User: My target is a bacterial CGNR zinc finger domain-containing protein: METVQAAPLPDGIPELAIVGGDLALDFANTVDDPLGPRRFDHLADYRALLVWAQRVGLLTSGLPLLDLAAEQPPEAAAVVRRAAQLRDALNLIFGQVIDGVPTDEGWRQLRPFVVEAIDRADLVDATPAWELAELRSPLWPVAHQAYVLLTGPDLPRVKRCAACPWLFVDGSRNGSRRWCSMEICGTSQKISRYVARRAERRSR

My starting minibinder is: MLRIIFELTTKKKKYLIEVNVKDYLIPQFRAALPDPDKLKKFLLQQILNSYDLDDFFDPDDVVSIKILSVKEIN

Co-folded model of the target and the binder:
């Protein structure tokens, strides 16, 4: 029997771009092409979820939950599936918001995750807080942040990248941001961006 | 939240830039500090997040970045 040591977590998700500007959108962005034929899920297993959670500051160390996952493999796999369902709900509801269509179905899908997060929250200085000690617990702050975004002042600033299906909050003063990332989508799309910006200005 | 003030030098102009970094991004900022290329990429992303980018510079024209201030704010 081997004890899990303080070895580095595996590669893969450690380099995934974090560009959404909101915790919930960056969780949604762990899937490439989420609703399309080239769908690719970077959260392939429970270890990948923990690596992501560490990168976004939800966990100082993933090792305690990794140890727990090793004791309960079917339960850890179920959390990975639940995480995929949460990302489907996030892409659906924020897509509905962006497209200006009714959000009833997206909210129906997201709501159970938000309810669970609130049910498991403590209040510290009128702010929700979680002990992230259960296999599902990394999902709780994410689901809650999605509700905060949906009900807060930044919602009108949620956009889809002009070059890919990823989501971001546009914090620019004039709402002019078009790409999720300068390095990936912005620079490589200079010609297409110029044409799109001129078309956009004409339609405004 | 961290308020970061930095000087960004391009081939043509220097900029004094302020960005606010949300708490969940602080681990990425800290991990980037010892690596000039990662720090450049991180700070350019925060500029994209916060400012109107009407072609005032090309990321490839960035020569240097110098952090001037890092402060915790609410």
């Amino acid at each position: 029997m081997e004890t899990v040591q303080a070895a580095p977590l595996p590669d893969g998700i450690p380099e995934l771009a974090i560009v959404g500007g909101d915790l919930a959108l960056d969780f949604a962005n762990t899937v490439d092409d989420p609703l399309g034929p080239r769908r690719f899920d970077h959260l392939a297993d429970y270890r990948a979820l923990l690596v992501w959670a560490q990168r976004v500051g939800l966990l100082t160390s993933g090792l305690p939950l990794l140890d727990l996952a090793a004791e309960q493999p079917p339960e850890a796999a179920a959390v990975v599936r639940r995480a995929a369902q949460l990302r489907d709900a996030l892409n659906l509801i924020f897509g509905q918001v962006i497209d200006g269509v009714p959000t009833d179905e997206g909210w129906r899908q997201l709501r159970p995750f938000v309810v669970e997060a609130i049910d498991r929250a403590d209040l510290v200085d009128a702010t929700p807080a979680w002990e992230l000690a259960e296999l599902r617990s990394p999902l709780w702050p994410v689901a809650h942040q999605a509700y905060v975004l949906l009900t807060g002042p930044d919602l009108p600033r949620v956009k889809r990248c002009a070059a890919c299906p990823w989501l971001f909050v546009d914090g620019s003063r004039n709402g002019s941001r078009r790409w999720c990332s300068m390095e990936i989508c912005g620079t490589s799309q200079k010609i297409s961006r110029y044409v799109a910006r001129r078309a956009e200005r004409r339609s405004r | 939240m961290l308020r970061i003030i930095f000087e960004l030098t391009t081939k043509k102009k220097k900029y004094l830039i302020e960005v606010n970094v949300k708490d969940y991004l602080i681990p990425q900022f800290r991990a980037a500090l010892p690596d000039p290329d990662k720090l450049k990429k991180f700070l350019l992303q925060q500029i994209l997040n916060s400012y109107d980018l009407d072609d005032f510079f090309d990321p490839d024209d960035v020569v240097s970045i110098k952090i001037l201030s890092v402060k915790e704010i609410n």

Where does it sit?

Reply: Mostly on target loops, around Val19 to Asp22 and Gly171 to Glu183. The binder meets them with two helices and the loop that follows. All structures and outcomes here are computed, with no experimental confirmation.

User: I'm worried that Tyr24Arg and Gln28Leu in the binder might wreck binding. Should I be?

Reply: Yes, binding is predicted to worsen, so the starting design remains the baseline. In the binder's first helix, Tyr24 hydrogen-bonds to target Asp26 and the backbone of Gly21 and Asp22, and rests against Leu23 and Val56. Binder Gln28 touches target Ile18. The new design cannot be placed reliably; losing the aromatic ring may contribute.

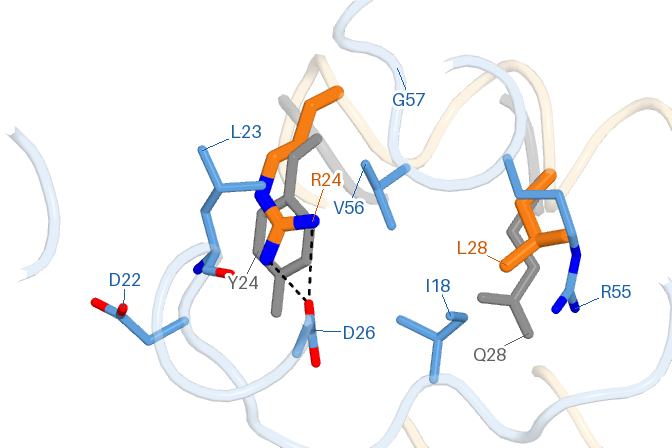
Tyr24Arg and Gln28Leu near target Ile18, Asp22 and Asp26, with old side chains gray, new ones orange and target residues blue. Only one of the repeated predictions is pictured each time, with dashes for its possible hydrogen bonds; the text goes by what most predictions agree on, which may be fewer bonds.

User: Predict the effect of Leu25Ile and Tyr51Phe on complex formation.

Reply: It is predicted to be essentially unaffected, and the baseline stays. Before and after, binder positions 25 and 51, one in each helix, only graze target Ile18 and Ser172 respectively.

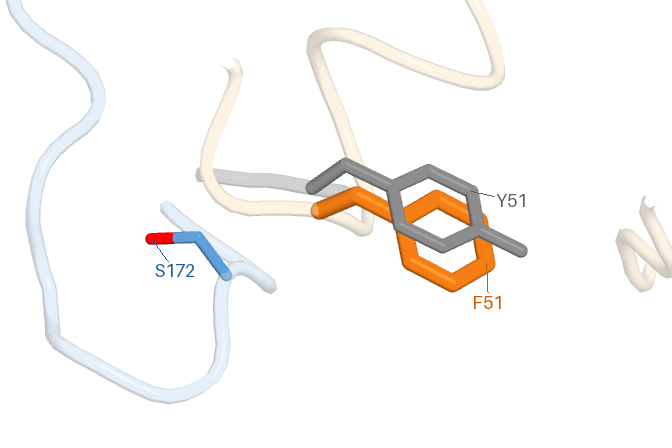
Tyr51Phe beside target Ser172.

User: Are Glu18Asp and Leu48His bad news for binding?

Reply: No, neither good nor bad in the prediction, so neither is kept. Binder position 18, in the second strand, has no lasting target contact. In the second helix, His48 retains leucine's packing against target Arg177, Ser181 and Met182, adding hydrogen bonds to Arg177 and the Trp179 backbone. The binder shifts, gaining other contacts while its Pro59 leaves target Met182, with no net benefit.

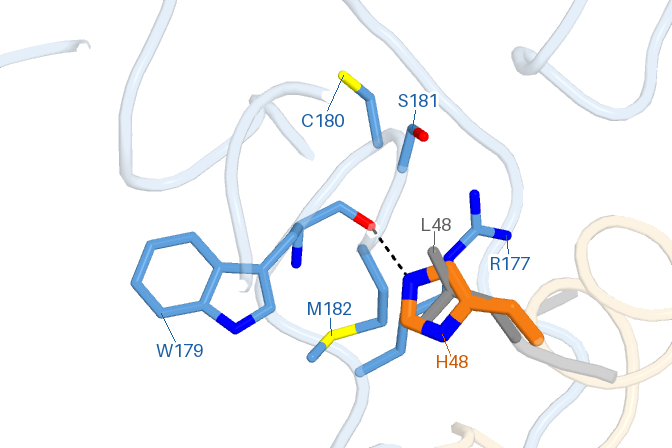
Leu48His near target Arg177, Trp179 and Met182.

User: Should I worry about Ser50Ala and Asp52Gly?

Reply: No, they are predicted to enhance binding, and this becomes the baseline. Late in the binder's second helix, Ala50 forms a backbone-to-backbone hydrogen bond with target Ser172, which serine only brushes. In the binder's loop, Gly52 gives up aspartate's hydrogen bonds to target Ser172, Asn174 and Ser176. The smaller residues may let the backbone settle better.

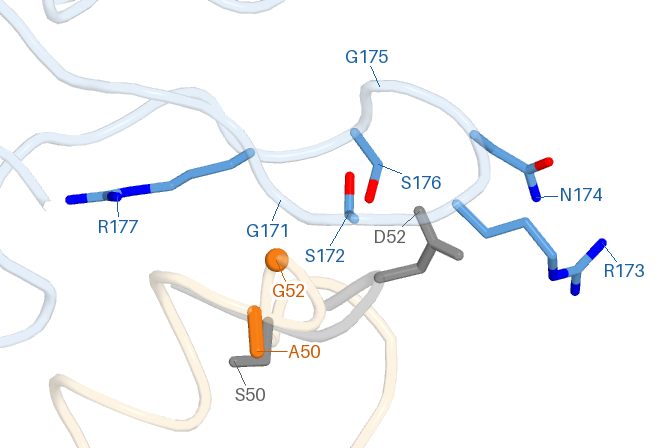
Ser50Ala and Asp52Gly along target Gly171 to Arg177.

User: What do Gln45Phe and Pro59Leu do to complex formation?

Reply: It is predicted to be strongly disfavoured, so the baseline holds. Gln45, in the binder's second helix, lies against target Val19 and hydrogen-bonds to the Cys180 backbone, a bond phenylalanine's side chain cannot make. Binder loop residue Pro59 touches target Met182 in the starting design. No dependable placement emerges, and either substitution could be responsible.

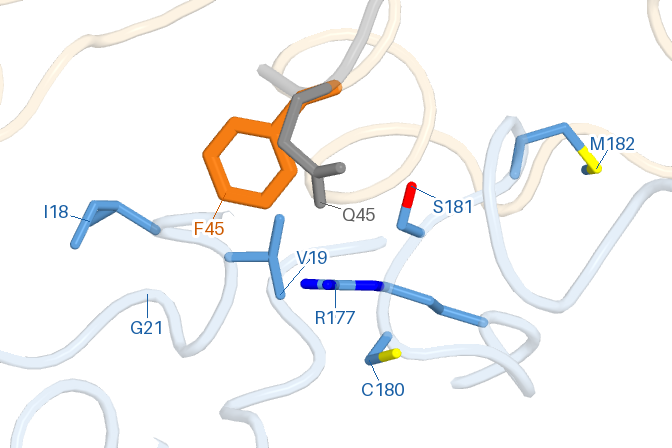
Gln45Phe near target Val19 and Cys180.

User: Is Leu16Lys with Asn20Asp bad news?

Reply: No, it's good news for predicted binding, and both join the baseline. These positions in the binder's second strand have no stable target contact before or after, so contacts don't explain the gain.

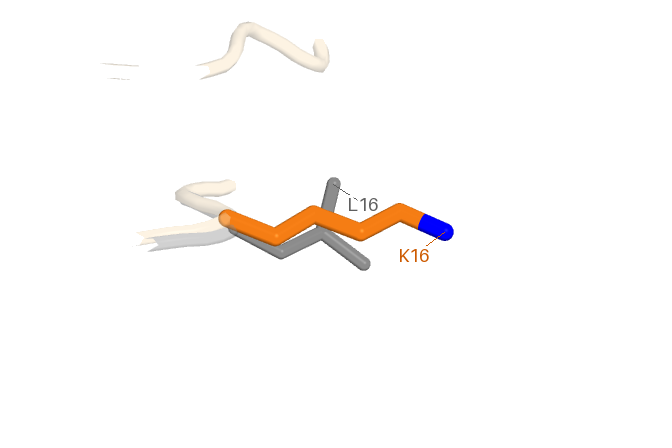
Leu16Lys, with no target residue close enough to draw.

User: Might Glu18Asp and Leu48His damage binding on this baseline?

Reply: Yes, binding is predicted to worsen, and they are dropped. Binder position 18 stays out of contact. His48 again hydrogen-bonds to target Arg177 and the Trp179 backbone, and trades packing against Ser181 for Met182. Extra hydrogen bonds don't guarantee improvement.

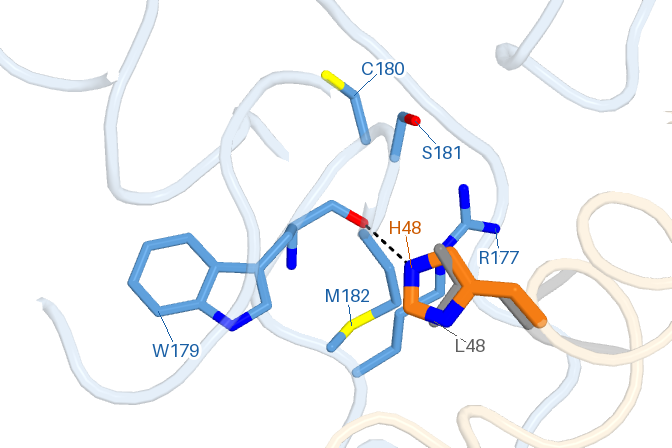
Leu48His near target Arg177, Trp179, Ser181 and Met182.

User: Predict the outcome of Glu18Asp, Leu48His and Leu53Ile together.

Reply: Complex formation is predicted to be disfavoured, leaving the baseline unchanged. Binder His48 makes the same hydrogen bonds, Asp18 remains uninvolved, and loop position 53 gains only a glancing contact with target Ser176. Binder Asp54 loses its hydrogen bond to the target's Arg178 backbone, which may contribute.

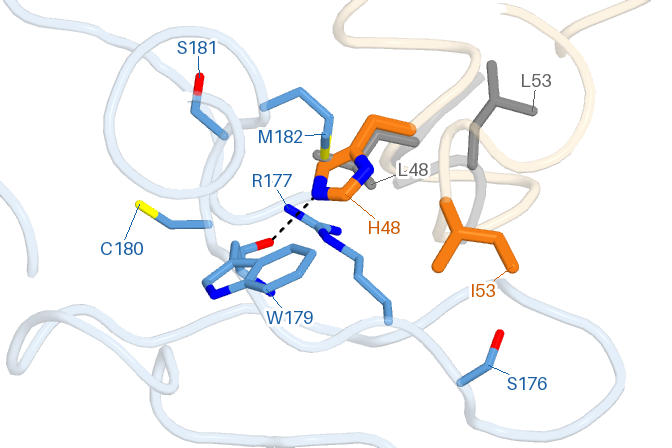
Leu48His and Leu53Ile near target Ser176, Arg177 and Trp179.

User: Are Pro27Tyr, Ala50Tyr and Tyr51His bad news?

Reply: Yes, predicted binding is weaker, so none is kept. Position 27, in the binder's first helix, moves from target Gly57 to Gln54 and Arg55. Binder Tyr50 loses the backbone bond to target Ser172, perhaps through bulk, while position 51 stays marginal.

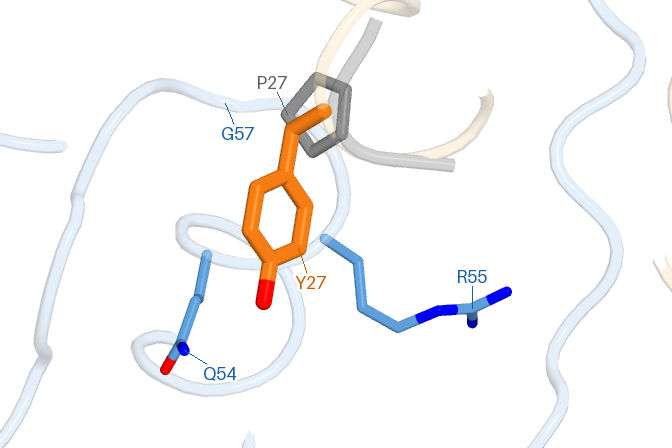
Pro27Tyr near target Gln54, Arg55 and Gly57.

User: I'm worried about Lys22Pro, Ala50Ser and Tyr51Val. Should I be?

Reply: Yes, binding is predicted to worsen sharply, and the baseline stands. There, binder Lys22, in the second strand, hydrogen-bonds to the target's Gly21 backbone, Ala50 bonds to target Ser172, and Tyr51 is peripheral. The new arrangement is too uncertain to show what replaces these contacts.

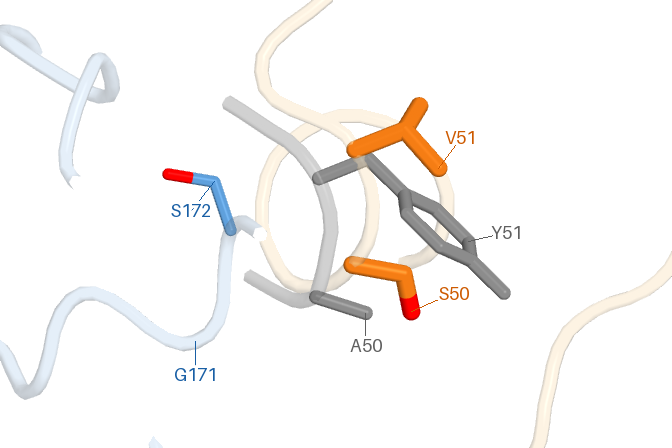
Ala50Ser and Tyr51Val near target Gly171 and Ser172.

User: What is the prediction for just Lys22Pro and Tyr51Val?

Reply: Complex formation is again predicted to be strongly disfavoured, and both are discarded. Even with binder Ala50 retained, there is no reliable placement. Proline may disrupt the strand and its bond to target Gly21, or valine may suit the helix poorly.

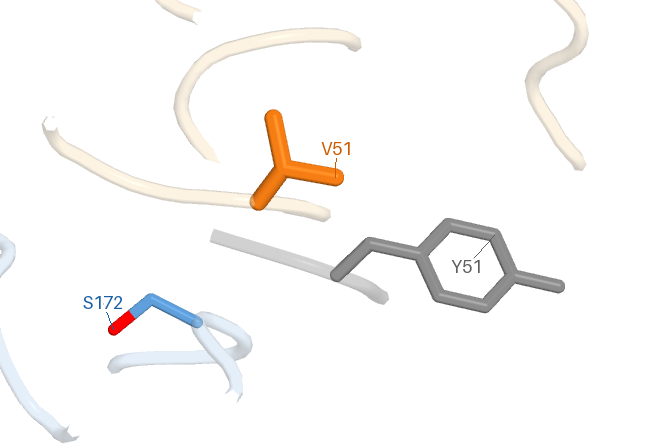
Tyr51Val beside target Ser172.

User: Do Leu43Val, Gln45Asn and Ala50Ser spell bad news?

Reply: Yes, very bad news for predicted binding, so the baseline stays. All lie in the binder's second helix, where position 43 makes no lasting target contact. The shorter Asn45 still touches target Val19 but loses the Cys180 backbone bond. Binder Ser50 loses the bond to target Ser172, though binder Asn49 picks one up as the complex shifts.

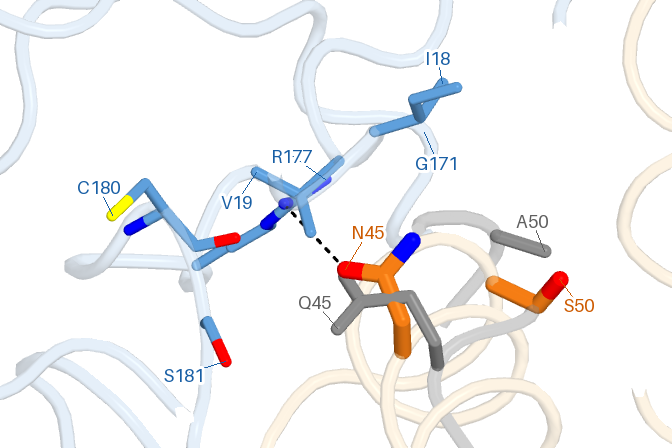
Gln45Asn and Ala50Ser near target Val19, Gly171 and Cys180.

User: Could Ile47Val, Leu48His and Asp55Leu wreck binding?

Reply: No, they are predicted to enhance it greatly, and all enter the baseline. Binder position 47, in the second helix, stays out of contact. His48 lies against target Arg177 and Met182 and hydrogen-bonds to the Trp179 backbone. In the binder's loop, Leu55 gives up aspartate's salt bridges to target Arg178 and Arg193, while binder Leu53 gains packing and a backbone hydrogen bond with target Ser176. The loop may be settling into a better fit, but no single substitution can take the credit.

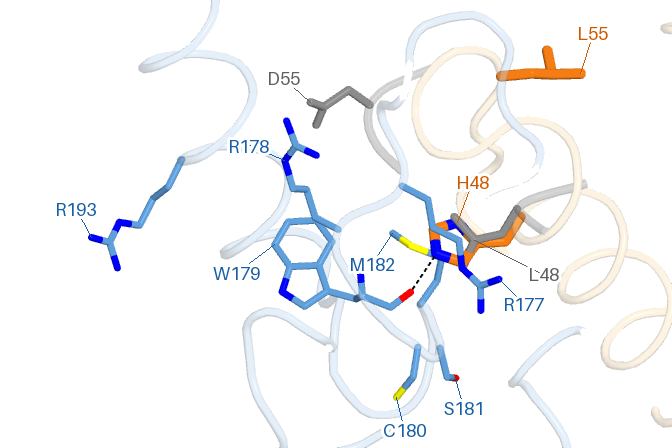
Leu48His and Asp55Leu near target Arg177, Arg178, Trp179 and Arg193.

User: Predict how Gln45Asn and His48Asp affect complex formation.

Reply: It is predicted to be strongly disfavoured, so neither is kept. They replace the binder residues that bond to the target backbone at Cys180 and Trp179. Shorter side chains may not reach, though the modelled placement is too uncertain to tell.

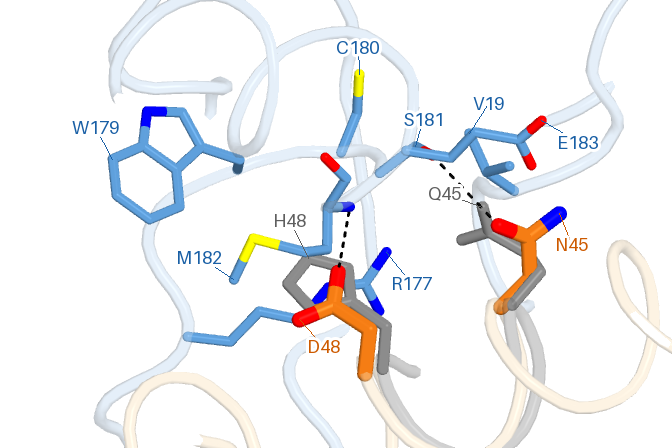
Gln45Asn and His48Asp near target Val19, Trp179 and Cys180.

User: Are Tyr24Arg and Leu53Phe bad news?

Reply: Yes, predicted binding falls steeply, and the baseline holds. Arginine replaces the binder tyrosine nestled around target Asp26, and phenylalanine enlarges a leucine fitted against target Ser176, Trp179 and Met182. Without a trustworthy placement, the cause remains open.

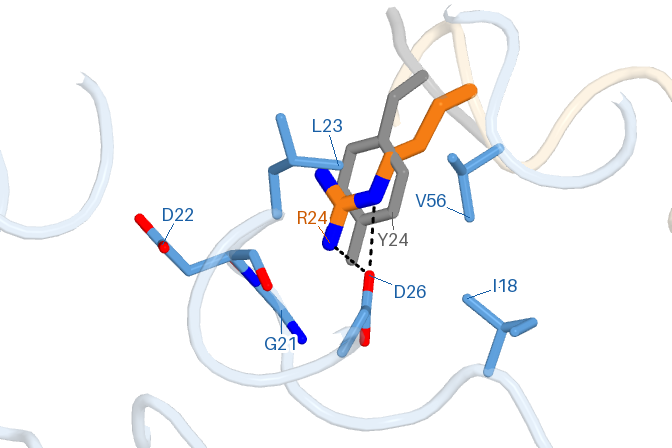
Tyr24Arg near target Gly21, Asp22, Asp26 and Val56.

User: Should Gln45Asn, His48Asp and Phe56Asp worry me?

Reply: Yes, binding is predicted to worsen, so they are set aside. Binder Asn45 keeps target Val19 but loses the Cys180 bond. Binder Asp48 bonds to the target backbone at Met182 instead of Trp179 and loses histidine's packing. Binder loop position 56 no longer touches target Met182, and binder Tyr24 releases target Gly21.

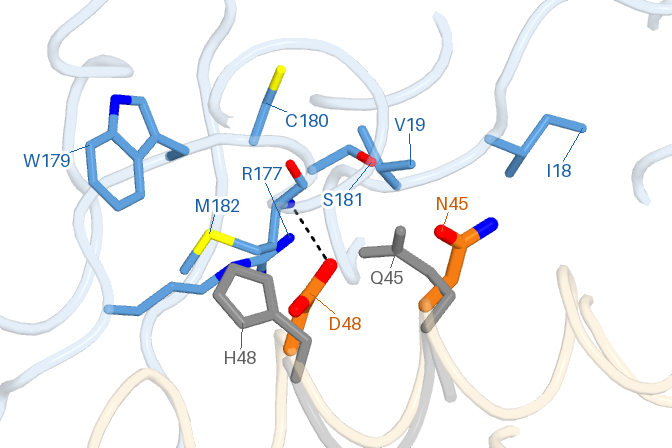
Gln45Asn and His48Asp near target Val19, Cys180 and Met182.

User: Which design is best overall, and what does this target want?

Reply: The best carries Leu16Lys, Asn20Asp, Ile47Val, Leu48His, Ser50Ala, Asp52Gly and Asp55Leu. Its interface is confidently modelled, and its predicted binding is far better than at the start: MLRIIFELTTKKKKYKIEVDVKDYLIPQFRAALPDPDKLKKFLLQQVHNAYGLDLFFDPDDVVSIKILSVKEIN

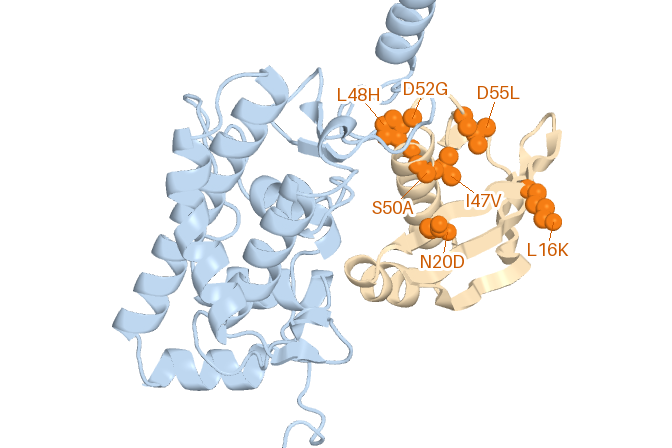
The final complex, with the target pale blue, the binder pale orange and side chains that differ from the start as orange spheres.

The predictions favour a binder that hydrogen-bonds to the backbone of the target's loops. On one side, that means Lys22 and an aromatic, hydrogen-bonding Tyr24, facing target Gly21 to Asp26. On the other, it means a long polar Gln45 reaching target Cys180, and small residues at binder positions 50 and 52 beside target Ser172. Hydrophobic binder Leu53 and Phe56 cover target Met182. Binder His48 reaches target Trp179, but appears in an improved design only alongside Val47 and Leu55.

The predictions disfavour designs with arginine at binder position 24, proline at 22 with valine at 51, asparagine or phenylalanine at 45, aspartate at 48, or tyrosine at 50. All come in combinations, so their individual effects are inferred.